The target was the SlyX homolog from Alphaproteobacteria.

Target sequence: MADDAKLTERMDDLEVKFAFQQETIETLNSAVTDQWTEIDRLKKSLAQLQGQIADLEDSQGPADPGNIKPPHY

Starting minibinder: SRRRRRLIRLLKRFIRLVREFLKEVKESPDSDEAEKYLDEIERVYEEIKKEAPDSAAEILAVVEENMKLLREVLKLKKEIEKLKKKLKKR

Computed backbone of the complex, before any changes:
Amino acid sequence: MADDAKLTERMDDLEVKFAFQQETIETLNSAVTDQWTEIDRLKKSLAQLQGQIADLEDSQGPADPGNIKPPHY
Amino acid sequence: SRRRRRLIRLLKRFIRLVREFLKEVKESPDSDEAEKYLDEIERVYEEIKKEAPDSAAEILAVVEENMKLLREVLKLKKEIEKLKKKLKKR
């Protein structure tokens, strides 16, 4: 009687802990995925910024100040 | 001009610091080193805002978008640390 009640209480505790860990793992996966997405966006934006810096550097000297970058088409 | 050259130097410093921030986030996720880099990036951003003329508005918009992304990456880093700590205590 008392031993059965202790086992049931331990099983309930384990079930609660398992559900909590499962939720924590799901939240962690989401946070890691979001971080990777933001880091990838940063890397692409840095490459864009480097190109803009190069364009700014090339606009010096005898070149026409109004002709920053010829259009593609 | 001297102002344009200073702006170019600030932008290049900004890019270097962002790369160091990202390296620390990846390689030292449990340390405060990434936060120290973001503190310096914030200071450089304020100088970029001061030096950027109206003709650099497009560049400044990209820098401001980078600042939003950097702050979010750090926020997520802290959340990930908390979640990992919860798993270890189990």

Every structure and outcome that follows came from computation, and none was checked by experiment.

The first step put isoleucine in place of Val73, on the binder's third helix. The valine had packed against the target's Glu38 and Ile39, with its backbone hydrogen-bonded to Gln35. Predicted affinity rose, and this became the working design. Isoleucine kept those contacts and also reached the target's Leu42, so its extra carbon probably filled a little spare room on a hydrophobic surface.

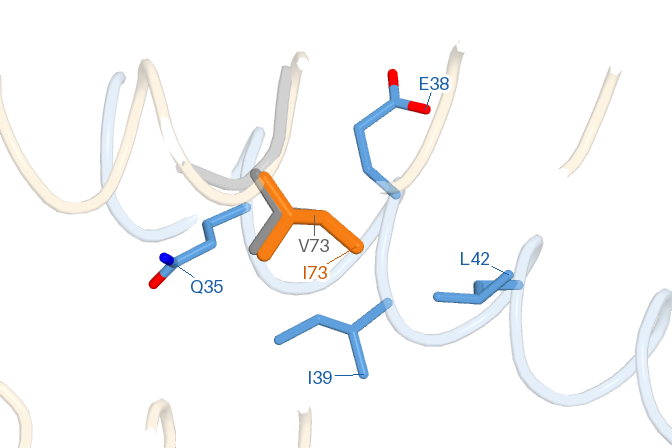
Isoleucine (orange) in place of Val73 (gray), with the target's Gln35, Glu38, Ile39 and Leu42 in blue. Each close-up shows one of several predicted models, with close polar atoms joined by dashes; the text follows the consensus of the predictions, so the two can differ.

Farther along that helix, step two tried phenylalanine in place of Leu83, which lay against the target's Thr27 and Leu28. The variant was predicted to bind more weakly and was set aside. The ring added a contact with the target's Thr24, but the binder's Leu76 lost touch with Ala31. Perhaps the bulkier group disturbed the fit of the helices nearby.

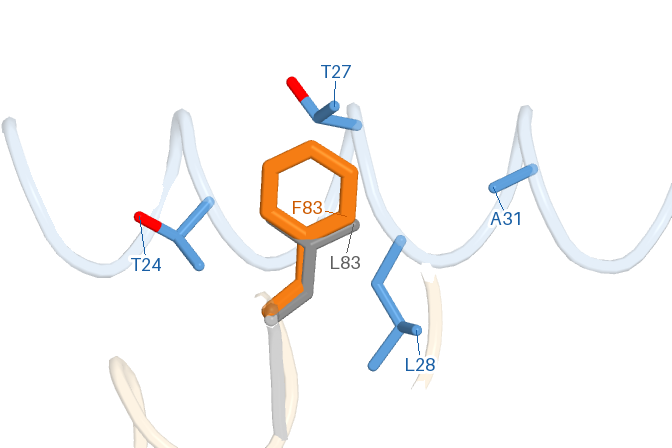
Phenylalanine in place of Leu83, beside the target's Thr24, Thr27, Leu28 and Ala31.

Step three moved to the binder's first helix, with leucine in place of Val18. That valine rested on the target's Leu42 and Leu46. Predicted affinity fell, so valine stayed. The leucine held on to Leu42 alone, while the binder's Ile15 picked up Leu46. A longer side chain seemed to rearrange this patch without fitting it any better.

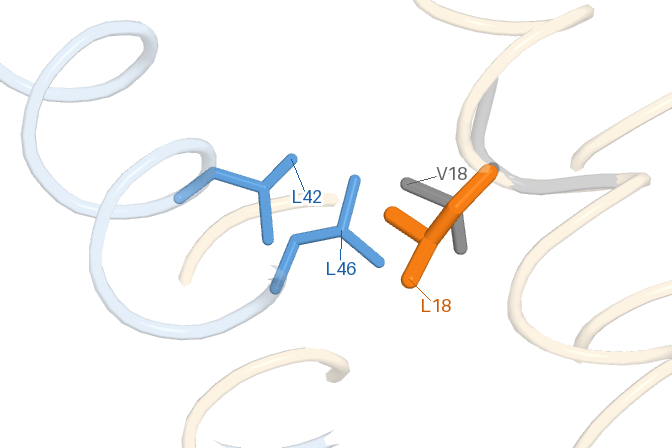
Leucine in place of Val18 near the target's Leu42 and Leu46, with the old binder overlaid on the new pose.

On the same helix, step four placed asparagine in place of Ile8, whose side chain packed against the target's Leu56 and Glu57. Here predicted affinity fell sharply, and the edit was dropped. The variant could not be positioned reliably on the target, which left no new contacts to read. A plausible explanation was that Leu56 needed a hydrophobic partner, and a small polar amide could not serve as one.

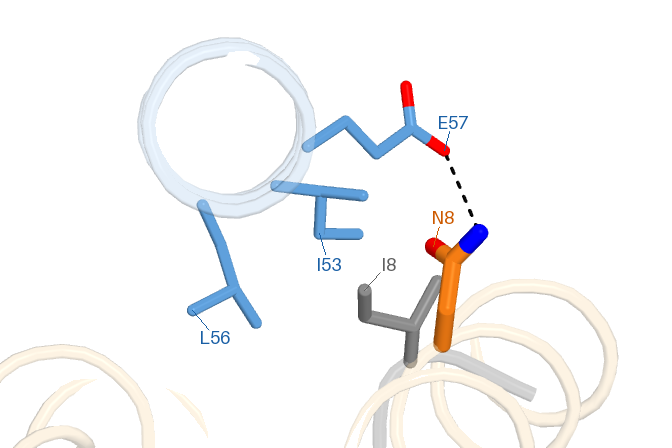
Asparagine in place of Ile8, with the target's Ile53, Leu56 and Glu57.

Step five combined edits on the third helix: arginine in place of Glu58, leucine in place of Val63 and leucine in place of Glu65. Val63 packed on the target's Leu49, while Glu58 only grazed Gln52 and Glu65 only grazed Arg41. Predicted affinity was essentially unchanged, and the working design stood. Leu63 still met Leu49, Arg58 stayed at the fringe of Gln52, and Leu65 brushed Ser45. The binder's Ile15 lost the target's Ile53, and its Val62 lost Leu49. The new side chains apparently offered little that the old ones had not.

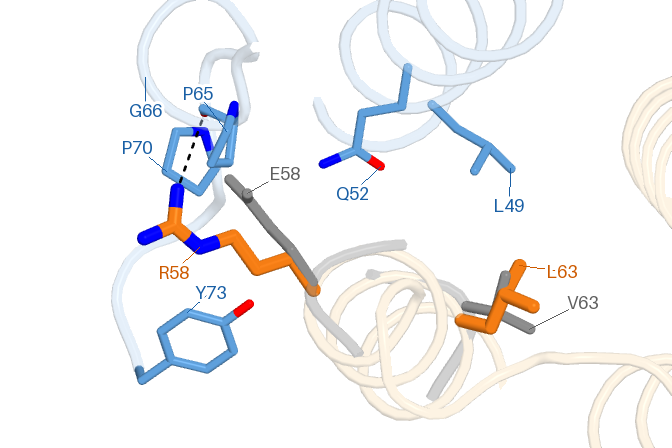
Arginine in place of Glu58 and leucine in place of Val63 near the target's Leu49 and Gln52, with the old binder overlaid on the new pose.

In step six, alanine went in place of Asn66, a third-helix residue that packed on the target's Leu42 and hydrogen-bonded to Ser45. This design was predicted to bind more tightly, and it was carried forward. Alanine gave up the hydrogen bond and scarcely reached Leu42. Around it, the binder's Leu11, Ile59 and Val62 gained contacts with the target's Leu49, Leu56 and Ser45, respectively, although Ile15 lost Ile53 and Glu72 lost Glu38. Asparagine is a poor helix former, so removing it may have steadied the helix and let its neighbors settle.

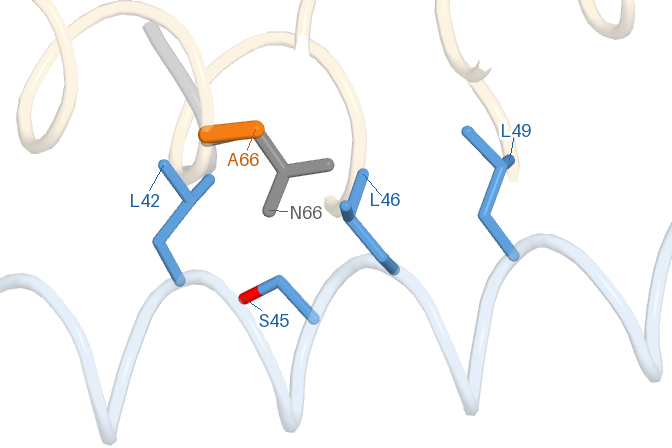
Alanine in place of Asn66, facing the target's Leu42, Ser45, Leu46 and Leu49.

Step seven brought isoleucine in place of Leu7, arginine in place of Lys12 and methionine in place of Leu76. On the first helix, Leu7 skimmed the target's Leu56, and Lys12 packed on Ile53 and formed a salt bridge with Glu57. On the third, Leu76 lay against Ala31, Asp34 and Gln35. Predicted affinity went down, and none of these edits was kept. Ile7 and Arg12 reproduced the old contacts, whereas Met76 traded Ala31 for Glu38. That shift from a nonpolar partner to a charged one might have mattered, but the methionine was never tried alone.

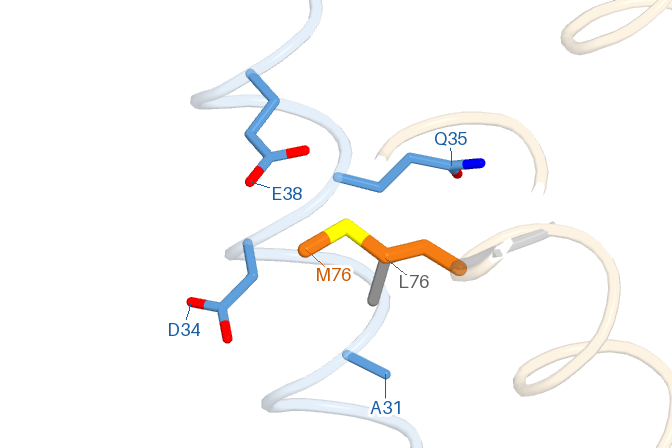
Methionine in place of Leu76, with the target's Ala31, Asp34, Gln35 and Glu38.

Step eight introduced phenylalanine in place of Leu11, tryptophan in place of Leu70 and phenylalanine in place of Leu87. Leu11, on the first helix, touched the target's Leu49 and Ile53. On the third helix, Leu70 touched Leu42, and Leu87 touched Thr24 and Ile25. The variant was predicted to bind far more weakly and was discarded. No dependable binding arrangement emerged. Large, rigid rings may have crowded surfaces that had accommodated leucine, though no single edit could be blamed.

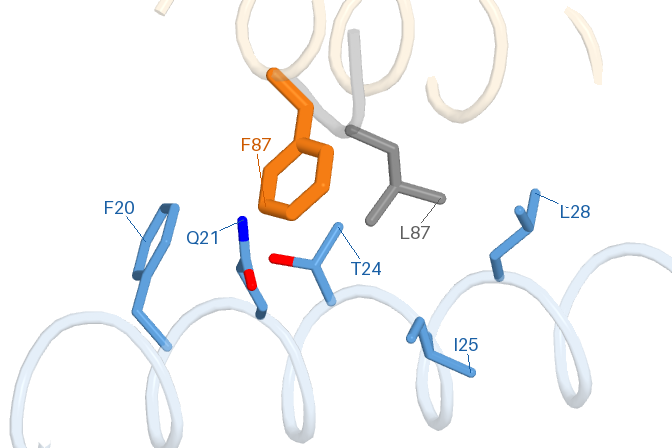
Phenylalanine in place of Leu87 near the target's Gln21, Thr24, Ile25 and Leu28, with the variant overlaid on the earlier design's pose.

For step nine, the edits were leucine in place of Phe14, methionine in place of Ala66 and leucine in place of Lys77. Phe14, on the first helix, packed on the target's Leu49. Ala66 and Lys77, on the third, made only glancing contact with Leu42 and Gln35, respectively. Predicted affinity held about level, so the working design remained. Met66 spread across the target's Leu42, Ser45, Leu46 and Leu49, and the binder's Ile15 gained Leu46. However, Leu14 hardly reached Leu49, Leu77 stayed marginal, and the binder's Glu65 lost a salt bridge to Arg41. Gains and losses may have cancelled.

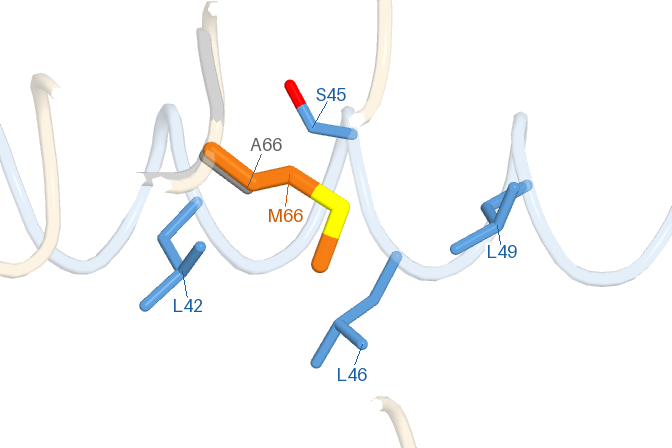
Methionine in place of Ala66, among the target's Leu42, Ser45, Leu46 and Leu49.

Step ten set proline in place of Arg19, a first-helix residue by then only lightly touching the target's Gln50. Weaker binding was predicted, and arginine was retained. Proline made no consistent contact with the target, and the binder's Leu11 came away from Leu49. Because proline cannot donate the backbone hydrogen bond that a helix relies on, it likely distorted the helix carrying these side chains.

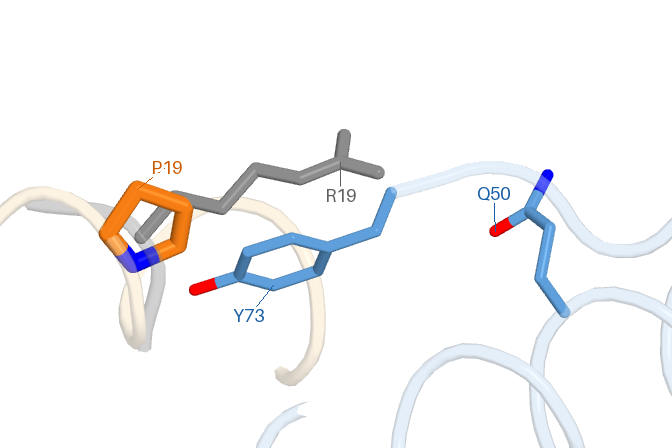
Proline in place of Arg19, shown with the target's Gln50 and Tyr73.

Step eleven joined isoleucine in place of Leu22, glycine in place of Glu58 and threonine in place of Val62. Leu22, on the first helix, packed on the target's Ile39 and Leu42. On the third helix, Glu58 brushed Gln52, and Val62 lay against Ser45 and Gln48. Predicted affinity rose, and all of these edits entered the working design. Thr62 hydrogen-bonded to the target's Gln48 and Gln52 while packing on Gln48 and Leu49, and the backbone of Gly58 also bonded to Gln52. Ile22 now met Leu42 and Lys43, and the binder's Ile73 added packing on Gln35. Threonine has roughly valine's shape but carries a hydroxyl, which plausibly suited a spot where glutamines bordered a leucine. Still, the gain belonged to the group as a whole.

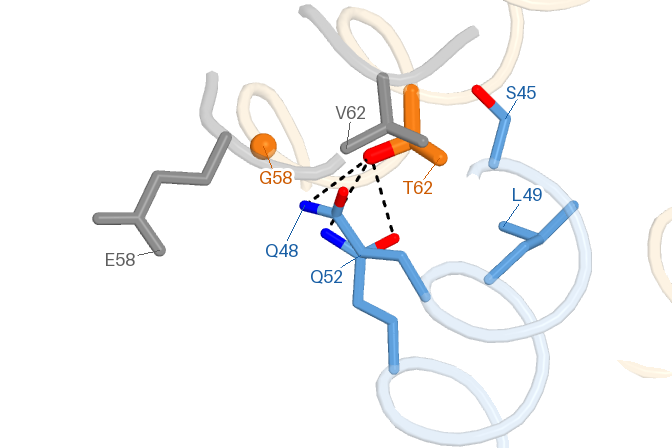
Threonine in place of Val62 and glycine in place of Glu58, with the target's Ser45, Gln48, Leu49 and Gln52.

Step twelve tried serine in place of Ala66, which was just within reach of the target's Leu42 and Ser45. The edit made no real difference to predicted affinity and was not adopted. Serine hydrogen-bonded to Ser45, and the binder's Thr62 gained a backbone hydrogen bond with the same residue. Such bonds may only have repaid the cost of taking polar groups away from water.

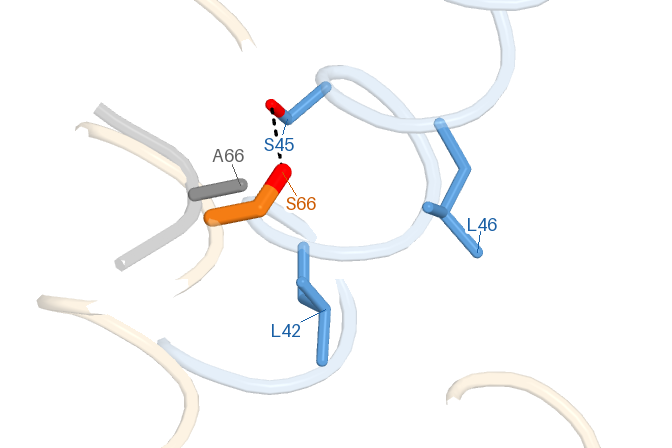
Serine in place of Ala66, next to the target's Leu42, Ser45 and Leu46.

Step thirteen again used serine in place of Ala66, now with serine in place of Val18 and alanine in place of Leu70. Ala66 grazed the target's Leu42 and Ser45, Val18 packed on Leu42 and Leu46, and Leu70 packed on Leu42. The variant was predicted to bind about as tightly as the working design, which was kept. The hydrogen bonds to Ser45 reappeared, Ser18 retained only Leu46, and Ala70 scarcely met Leu42. The binder's Phe14 gained Leu46, while its Ile73 lost packing on Gln35. The contacts did not fully explain this tolerance, but this patch seemed to accept smaller side chains more readily than it had accepted leucine at position 18.

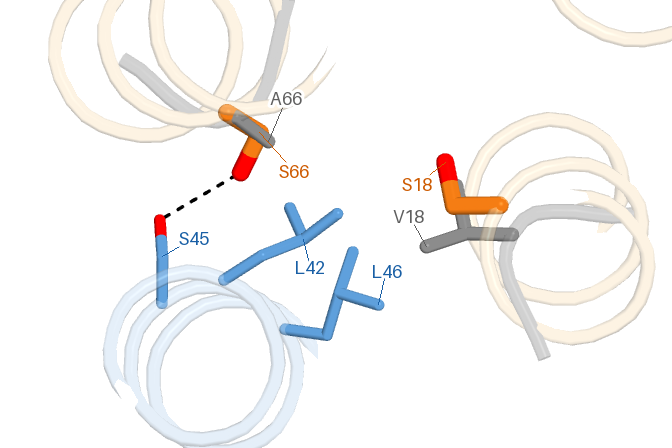
Serines in place of Val18 and Ala66, with the target's Leu42, Ser45 and Leu46.

In step fourteen came glutamine in place of Ala66, with its light touch on the target's Leu42 and Ser45. Predicted affinity scarcely moved, and alanine stayed. Glutamine packed on Leu42, Ser45 and Leu46 and hydrogen-bonded to Ser45, including its backbone. The binder's Ile15 gained Leu46, while Thr62 lost packing on Gln48. Since a large polar residue did about as well as alanine, the earlier gain here probably reflected losing asparagine in particular, more than any need to be small or nonpolar.

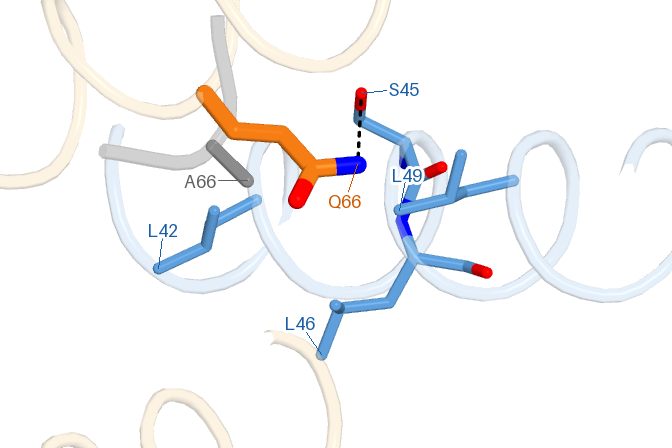
Glutamine in place of Ala66, against the target's Leu42, Ser45, Leu46 and Leu49.

Step fifteen put asparagine in place of Leu83, the third-helix partner of the target's Thr27 and Leu28. Binding was predicted to be much the same, and the working design kept its leucine. Asparagine touched Thr24 and Leu28. The binder's Lys84 and Leu87 also closed on Leu28, and its Glu72 packed on Glu38. Neighbors may thus have compensated for a smaller residue here, whereas the bulk of phenylalanine had apparently been harder to absorb.

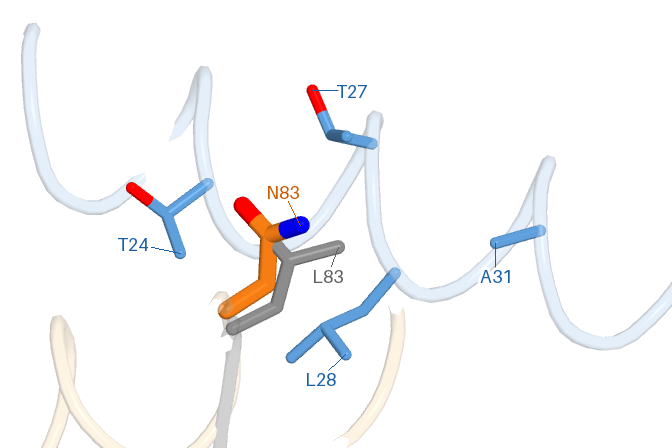
Asparagine in place of Leu83, with the target's Thr24, Thr27, Leu28 and Ala31.

Step sixteen placed glutamine in place of Glu47, on the binder's second helix, where the glutamate had no lasting contact with the target. Predicted affinity stayed about where it was, and the edit was left out. Glutamine made no lasting contact either, so this charge presumably sat too far from the interface to matter.

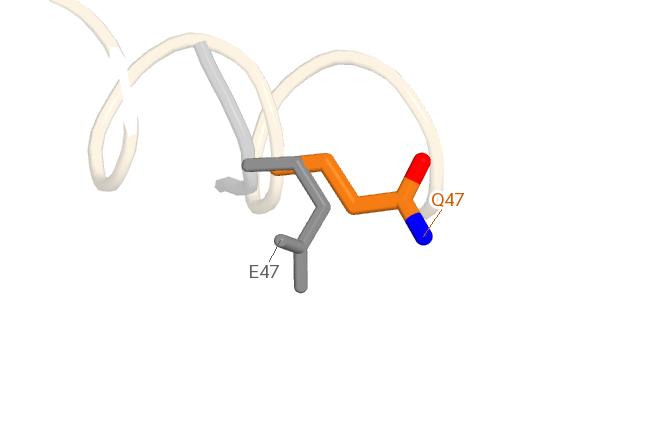
Glutamine in place of Glu47, with no target residue near enough to be drawn.

The best design overall was the one from step eleven, carrying Ile22, Gly58, Thr62, Ala66 and Ile73. It was predicted to bind far more tightly than the starting design, with a confidently modelled interface.

Final sequence: SRRRRRLIRLLKRFIRLVREFIKEVKESPDSDEAEKYLDEIERVYEEIKKEAPDSAAGILATVEEAMKLLREILKLKKEIEKLKKKLKKR

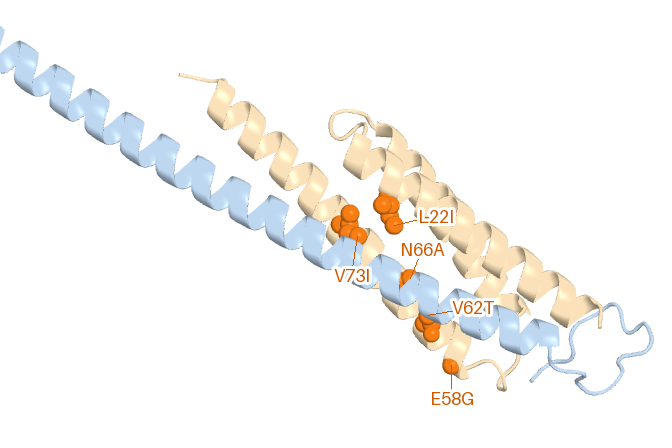
The final complex, with the target in pale blue, the binder in pale orange and the side chains that differ from the start as orange spheres.

So what did this target want? The predictions favored a binder whose first and third helices covered its long hydrophobic stripe, mostly with aliphatic side chains. The binder's Ile8 and Ile59 met Leu56, with Ile8 appearing especially important. Leu11, Phe14, Ile15 and Val63 covered Ile53 and Leu49. Val18, Ile22, Leu69, Leu70 and Ile73 gathered around Leu42, and isoleucine was preferred to valine at position 73. Leu76, Ile80, Leu83 and Leu87 continued the cover from Gln35 to Thr24.

Along the edges, the favored design had polar partners: the binder's Lys12 for Glu57, Arg4 for Ser59 and the Leu56 backbone, and Thr62 with the Gly58 backbone for Gln48 and Gln52. Position 66 did well with alanine, and additional contacts there brought no clear predicted gain. The predictions argued against asparagine at binder positions 8 and 66, proline within the first helix, extra bulk at 18 or 83, and aromatic rings introduced together at 11, 70 and 87.